Engineer: How does a nanobody grip a mostly helical patch of small side chains, with alanine, valine and threonine among a few charged residues? That is the problem at this site on succinate dehydrogenase from Paracoccaceae.

The target sequence, possibly a single domain, is: MLRVGIMIGFVALAGCGGGAVQQSAEDVARAAAKTVVNTAVQSQFPALNASMVTDCIIDNASLDEVLLISKDAVTASPTAQTIAMVSDIANRPGTIQCFADKGTALLAK

The starting nanobody is: QVQLVESGGALVQPGGSLRLSCAASGFTSSIYVARWYRQAPGKEREWVAGMDSVGGITSYEDSVKGRFTISRDDARNTVYLQMNSLKPEDTAVYYCNVILLRDYWGQGTQVTVSS

Co-folded model of the target and the binder:
């Protein structure tokens, strides 16, 4: 009998928004790549706001580049290949415009 | 909201073993990067071990290779650090780090290796 149970758990009905965060592999790779780039920026440019620089770099990276960078997240330090890739992305017109748009906000202090 | 809680830290004699646990809540995905860090008194936090998001590539800091093992149990949503052959220089607060949509950190668990 349908009524039964009612029990009521039917709130179940509406309760389905519970709790857990779901992520795609692409979402995790992007977050991992941001962690790697942030580490590289902190070590090479301590006077800059690392998270803002990282956002500009990752926003101007291709998905393939994000995936390659993200593989370095297992360790503490980016590889020489990743550092070179980050430098290349940082010199792209879009990335340079992103830096220019942030202006002095890029300074850590 | 994602929360990480470390446990298993204790006082142990040199040569002993401990298993640290990092219980995660607020997500159910098996896709995440897991890492362990430690911070000794007066030192900077340093990376100890990591495990990639796609399963089974692990890496370790040189001084713990062969002694420490990172693993995880997706059914329990828990990351582990098995620590064997402990030395006084392993004394530190150990932190769990997980990368999902951003990185998350636990509060730490104290490991003390002393006679």
């Amino acid at each position: 009998m349908l009524r039964v149970g009612i029990m009521i758990g039917f709130v179940a009905l509406a309760g389905c928004g519970g709790g857990a965060v779901q992520q795609s592999a692409e979402d995790v790779a992007r977050a991992a790549a941001k962690t790697v780039v942030n580490t590289a920026v902190q070590s090479q440019f301590p006077a800059l706001n690392a998270s803002m620089v990282t956002d500009c770099i990752i926003d101007n990276a291709s998905l393939d580049e994000v995936l390659l960078i993200s593989k370095d997240a297992v360790t503490a330090s980016p590889t020489a290949q990743t550092i070179a890739m980050v430098s290349d992305i940082a010199n792209r017109p879009g990335t340079i415009q992103c830096f220019a748009d942030k202006g002095t906000a890029l300074l850590a202090k | 909201q994602v929360q990480l809680v470390e446990s298993g830290g204790a006082l142990v004699q040199p040569g002993g073993s401990l298993r640290l646990s990092c219980a995660a809540s607020g997500f159910t995905s098996s896709i995440y990067v897991a890492r362990w860090y430690r911070q000794a008194p007066g030192k900077e936090r340093e990376w100890v071990a990591g495990m990639d998001s796609v399963g089974g590539i692990t890496s370790y800091e040189d001084s713990v290779k062969g002694r420490f093992t990172i693993s995880r149990d997706d059914a329990r949503n828990t990351v582990y650090l098995q620590m064997n052959s402990l030395k006084p220089e392993d004394t530190a607060v150990y932190y769990c780090n997980v990368i999902l949509l951003r990185d998350y950190w636990g509060q730490g668990t104290q490991v003390t290796v002393s006679s």

Analyst: All structures here are predicted, and every verdict on binding is computed from their interfaces, not measured. Numbering is sequential along each chain, with no antibody scheme.

Engineer: Characterise the effect of R35→F/I99→H on binding.

Analyst: Unfavourable: predicted binding suffers. In CDR1, R35 hydrogen-bonds to the backbone of target A73, while I99 in CDR3 rests against target A31, A32 and T35. The variant has no reliable placement. Phenylalanine cannot supply that hydrogen bond and histidine is more polar than isoleucine, so either could be responsible.

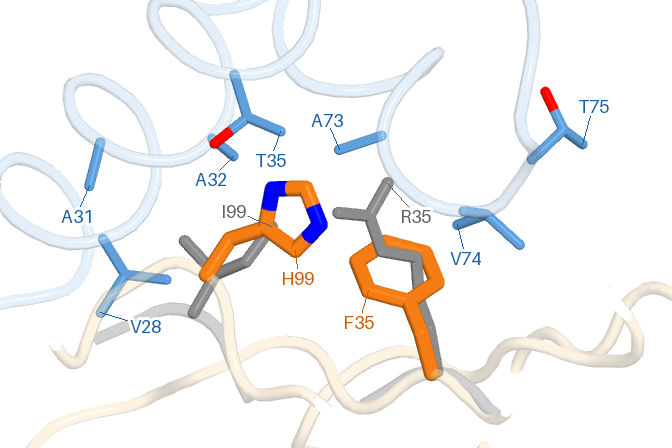
R35→F/I99→H overlaid on the earlier pose near target A32 and A73, with old side chains gray, new ones orange and target residues blue. Each close-up shows one of several predicted models, with close polar atoms joined by dashes; only those that persist from model to model count as bonds in the text.

Engineer: Is V33→F/G50→Y harmful or helpful to the complex?

Analyst: Harmful, as modelled. V33 in CDR1 grazes target V28, A32 and A73, and G50 in CDR2 grazes target V74. No convincing pose emerges, perhaps because the rings lack room.

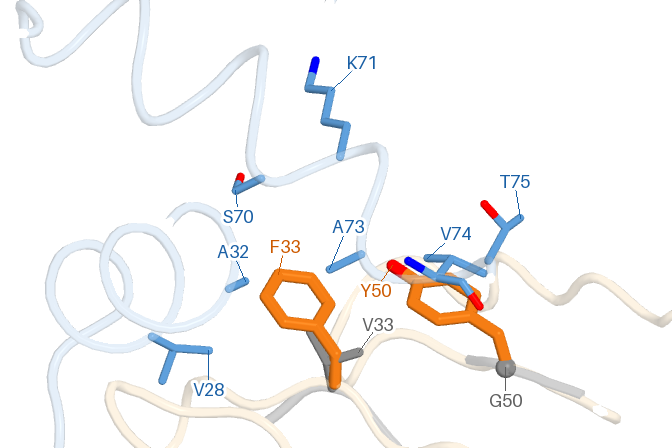
V33→F/G50→Y overlaid on the earlier pose near target V28, A73 and V74.

Engineer: Would T28→V/S59→T help or hurt the interaction?

Analyst: Hurt, the prediction says, leaving the pose uncertain. Valine lacks the hydroxyl of CDR1's T28, which hydrogen-bonds to target Q22. S59 in CDR2 only brushes target V74 and T75, but its change may also matter.

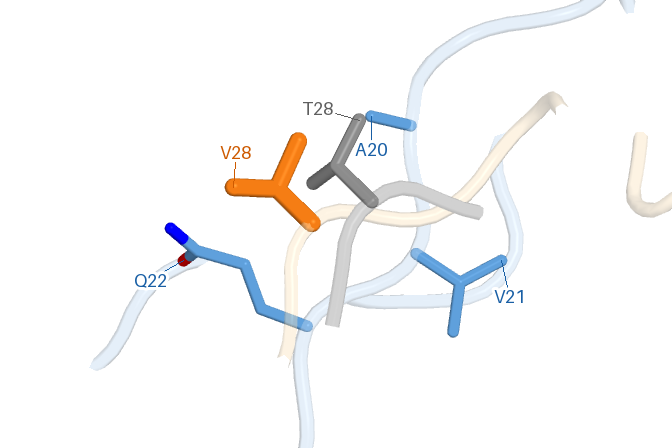
T28→V beside target V21 and Q22.

Engineer: Rate F27→W/L100→I as a modification.

Analyst: Harmful, most likely. F27 in CDR1 lies against target V21, and L100 in CDR3 against target Q23. Both stay hydrophobic, yet the variant cannot be placed reliably, suggesting that shape matters.

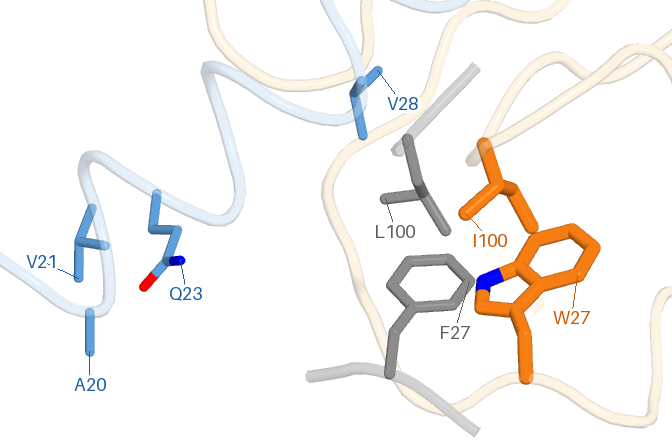
F27→W/L100→I beside target V21 and Q23.

Engineer: What does F27→G/S59→T do to affinity?

Analyst: It reduces predicted affinity, with no clear pose. Glycine removes the ring covering target V21. S59→T features in both this loss and an earlier one, but never alone.

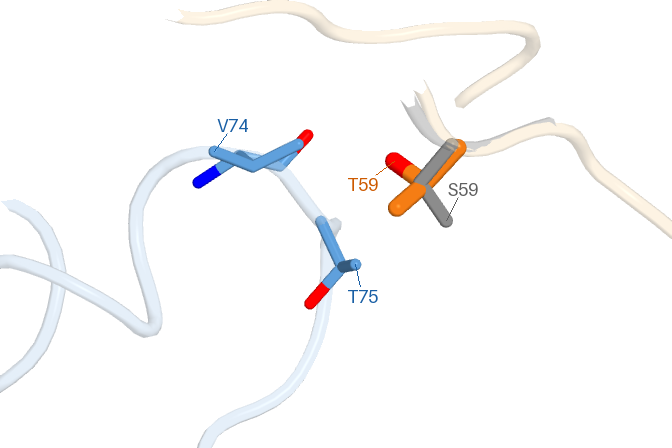
S59→T overlaid on the earlier pose near target V74 and T75.

Engineer: Characterise the effect of V54→I/D103→E.

Analyst: Favourable: predicted binding improves, and this becomes the baseline. Local contacts do not explain it: before and after, CDR2 position 54 has no consistent partner and CDR3 position 103 skims target T35. The pose shifts, however. Binder I31 leaves target A25 and V28, binder Y32 meets that valine, and binder I57 settles against target K71 and V74.

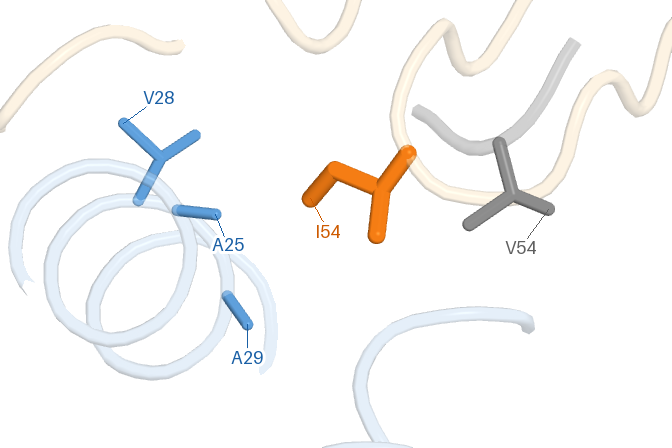
V54→I with target A25, V28 and A29.

Engineer: Is R102→F/E103→Y harmful or helpful?

Analyst: Very harmful, by prediction. These CDR3 residues lightly touch target A31 and T35, respectively. Swapping both charges for aromatic rings leaves no dependable pose, which such faint contacts do not explain.

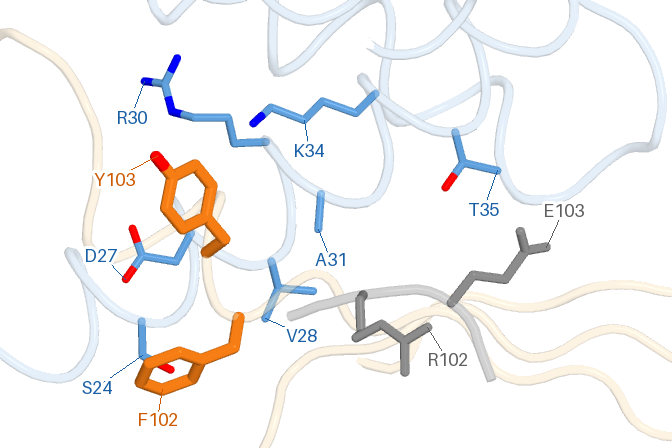
R102→F/E103→Y overlaid on the earlier pose near target A31 and T35.

Engineer: Would I31→K/G55→L help or hurt?

Analyst: Help, in the model, and both join the baseline. Neither old residue has a steady contact. Now L55 in CDR2 leans on target K71, plausibly along its hydrocarbon stem, while K31 in CDR1 grazes target V28. The pose shifts again, loosening binder Y32 from that valine. Neither change can take sole credit.

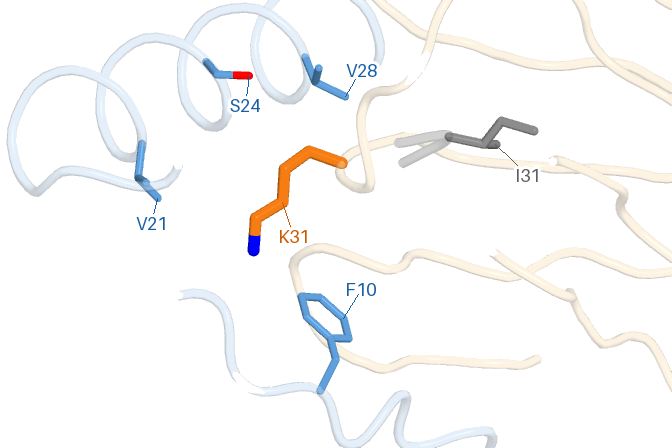
I31→K near target S24 and V28, with the old binder overlaid on the new pose.

Engineer: Rate S30→Y/L101→F.

Analyst: Most likely harmful. CDR1 position 30 has no regular partner either way. L101 in CDR3 now sits against target D27, whereas phenylalanine only brushes target A31, so lost packing may explain the decline.

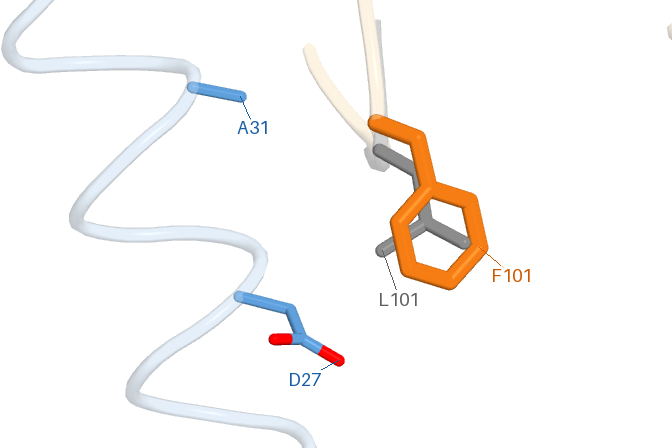
L101→F beside target D27 and A31.

Engineer: What does Y32→W/I54→L do to affinity?

Analyst: It lowers computed affinity. Either ring at binder position 32 just skims target V28. I54 nestles against target A25 and V28 in the current baseline, and leucine loses those contacts, suggesting that the branching of the side chain matters.

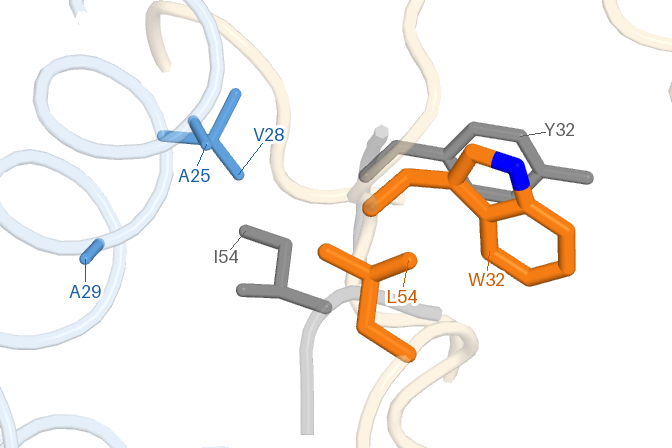
Y32→W/I54→L beside target A25 and V28.

Engineer: Characterise the effect of S29→Y/S30→I.

Analyst: Strongly unfavourable: modelled binding suffers badly. Neither CDR1 serine steadily touches the target, nor does the tyrosine, and the isoleucine only grazes target Q23. The contacts leave this drop unexplained.

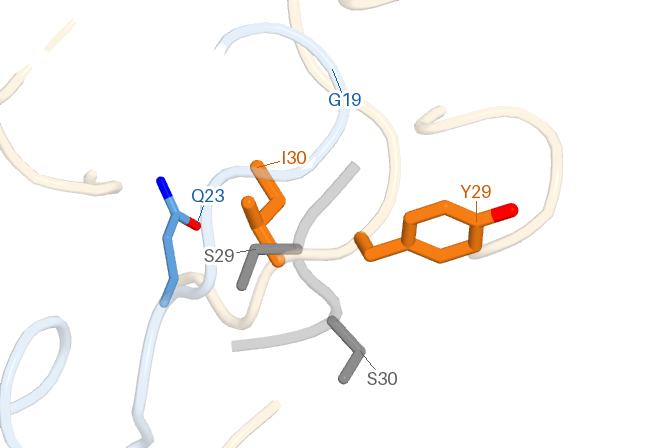
S29→Y/S30→I near target G19 and Q23, with the old binder overlaid on the new pose.

Engineer: Is D52→S/L100→G harmful or helpful?

Analyst: Helpful, as predicted, and both enter the baseline. In CDR2, D52 presses on target V74, which serine merely brushes. Glycine keeps L100's light contact with target V28 and A31 but not D27, and binder I54 gains packing against target A29. Smaller residues may let the loops settle, or removing a charge beside valine may help.

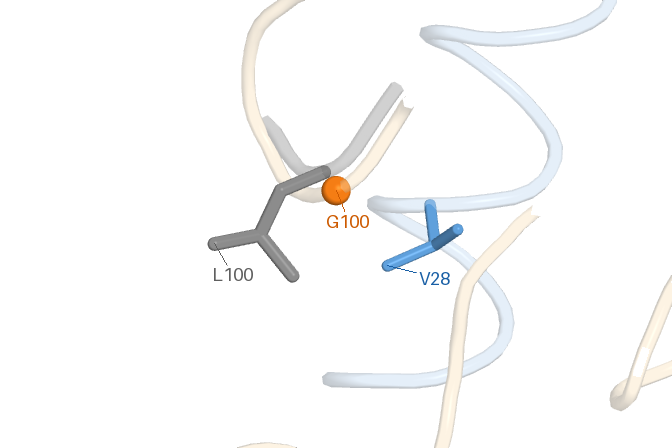
L100→G beside target V28.

Engineer: Would M51→V/L101→Y help or hurt?

Analyst: Hurt, according to the model. CDR2 position 51 skims target V74 either way. Tyrosine trades leucine's contact with target D27 for packing and a backbone hydrogen bond with target Q23, while binder K31 gains target S24. New contacts need not make up for what is given away.

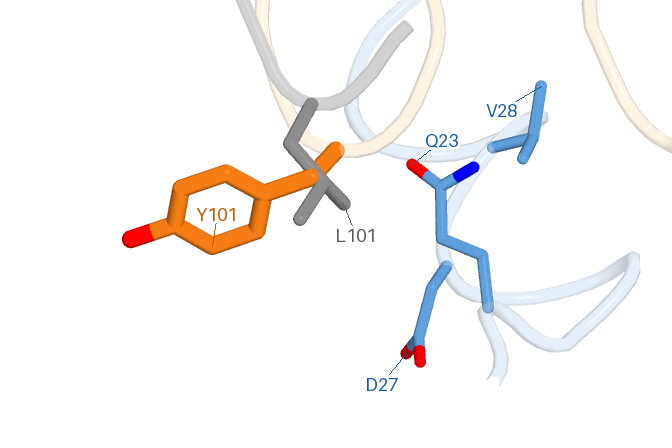
L101→Y beside target Q23 and D27.

Engineer: Rate S52→V/G100→F.

Analyst: Very harmful, most likely. Binder S52 lightly touches target V74, and G100 target V28 and A31. Enlarging both leaves no credible pose, possibly through crowding.

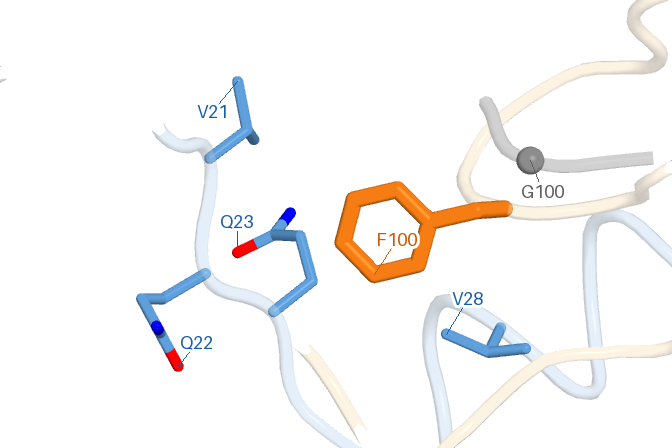
G100→F near target Q23 and V28.

Engineer: What does G50→S/L101→Q do to affinity?

Analyst: It sharply reduces expected affinity, and the pose is unresolved. Serine adds a side chain near target V74, while polar glutamine replaces the leucine lying against target D27. Either could disturb the fit.

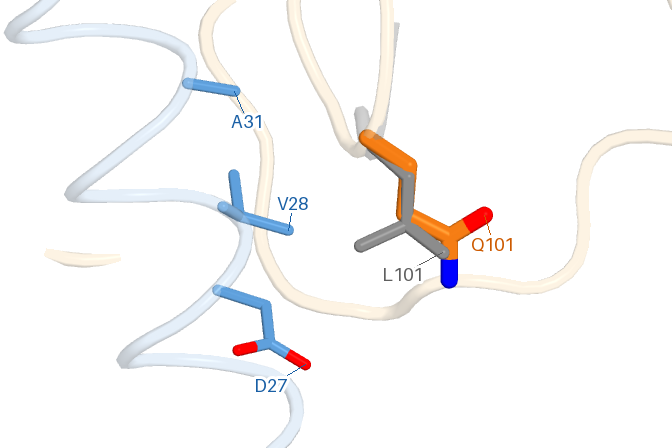
L101→Q overlaid on the earlier pose near target D27.

Engineer: Characterise the effect of R35→Y/S52→V.

Analyst: Strongly unfavourable: predicted binding falls steeply, with no trustworthy placement. Tyrosine probably cannot reproduce arginine's hydrogen bond to the backbone of target A73. Valine again replaces the serine grazing target V74, so it is also suspect.

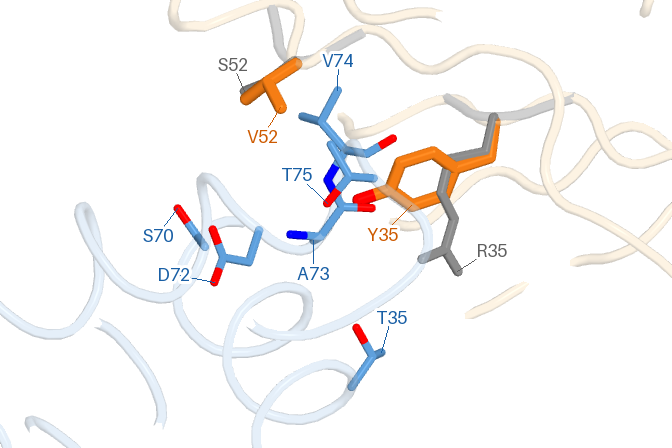
R35→Y/S52→V overlaid on the earlier pose near target A73 and V74.

Engineer: Is S52→D/I99→V harmful or helpful?

Analyst: Harmful, as computed. The shorter valine keeps target A31 and A32 but loses T35, which instead hydrogen-bonds to binder R35. The restored aspartate brushes target S70 as well as V74. Lost packing or the returning charge could be the cost.

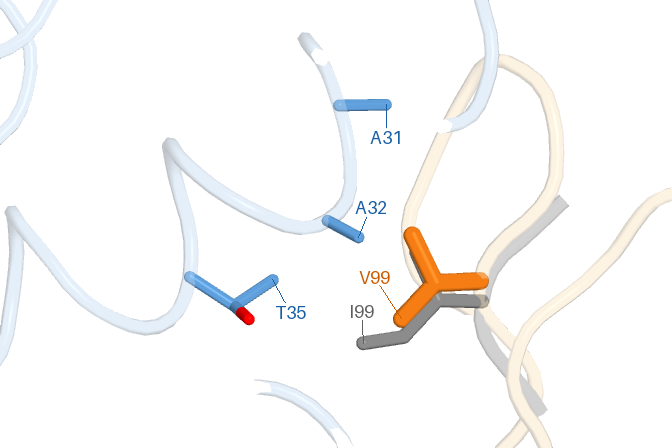
I99→V beside target A31, A32 and T35.

Engineer: Would K31→M/T58→V help or hurt?

Analyst: Hurt, in the prediction. Binder K31 now rests on target A25, as does methionine, and CDR2 position 58 grazes target V74 either way. Binder S29 even gains a hydrogen bond to target Q23, so the contacts offer no explanation.

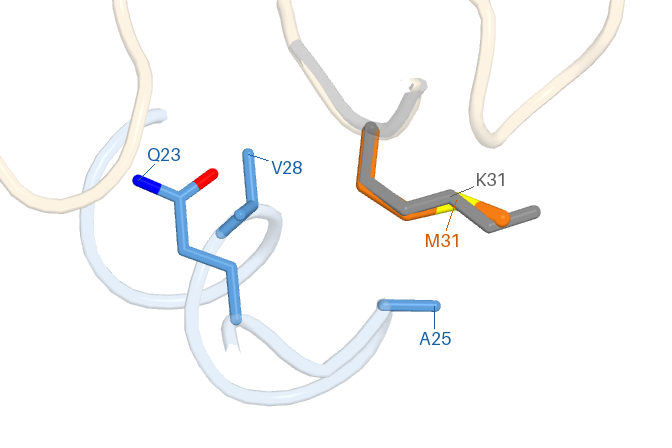
K31→M near target Q23 and A25, with the old binder overlaid on the new pose.

Engineer: Which design is best overall?

Analyst: The one carrying I31→K/D52→S/V54→I/G55→L/L100→G/D103→E. Its predicted binding is far better than the starting design's, though confidence in its interface is moderate.

Its sequence is: QVQLVESGGALVQPGGSLRLSCAASGFTSSKYVARWYRQAPGKEREWVAGMSSILGITSYEDSVKGRFTISRDDARNTVYLQMNSLKPEDTAVYYCNVIGLREYWGQGTQVTVSS

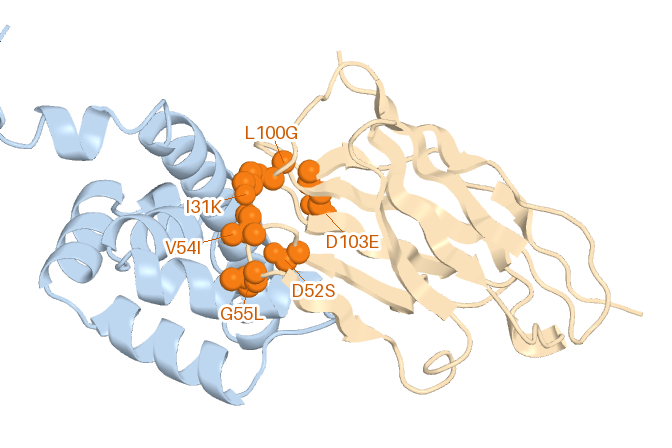
The final complex, with the target pale blue, the binder pale orange and changed side chains as orange spheres.

Engineer: What does this target want from a binder?

Analyst: The predictions favour aliphatic packing supported by hydrogen bonds to the target's backbone. Binder R35 bonds to target A73, and framework W47 bonds to target V74 while covering it and T75. In CDR2, I54 meets target V28 and A29, L55 meets target K71, and I57 spans target K71 and V74. In CDR3, I99 covers target A31, A32 and T35, and L101 meets target D27. In CDR1, K31 and V33 rest on target A25 and A73, respectively.

They also favour keeping binder positions 50, 52 and 100 small, as glycine, serine and glycine. They disfavour new aromatic rings at the positions tried, valine at 52, and even conservative swaps at 54 and 99. Because every trial pairs two changes, each single-position preference remains an inference.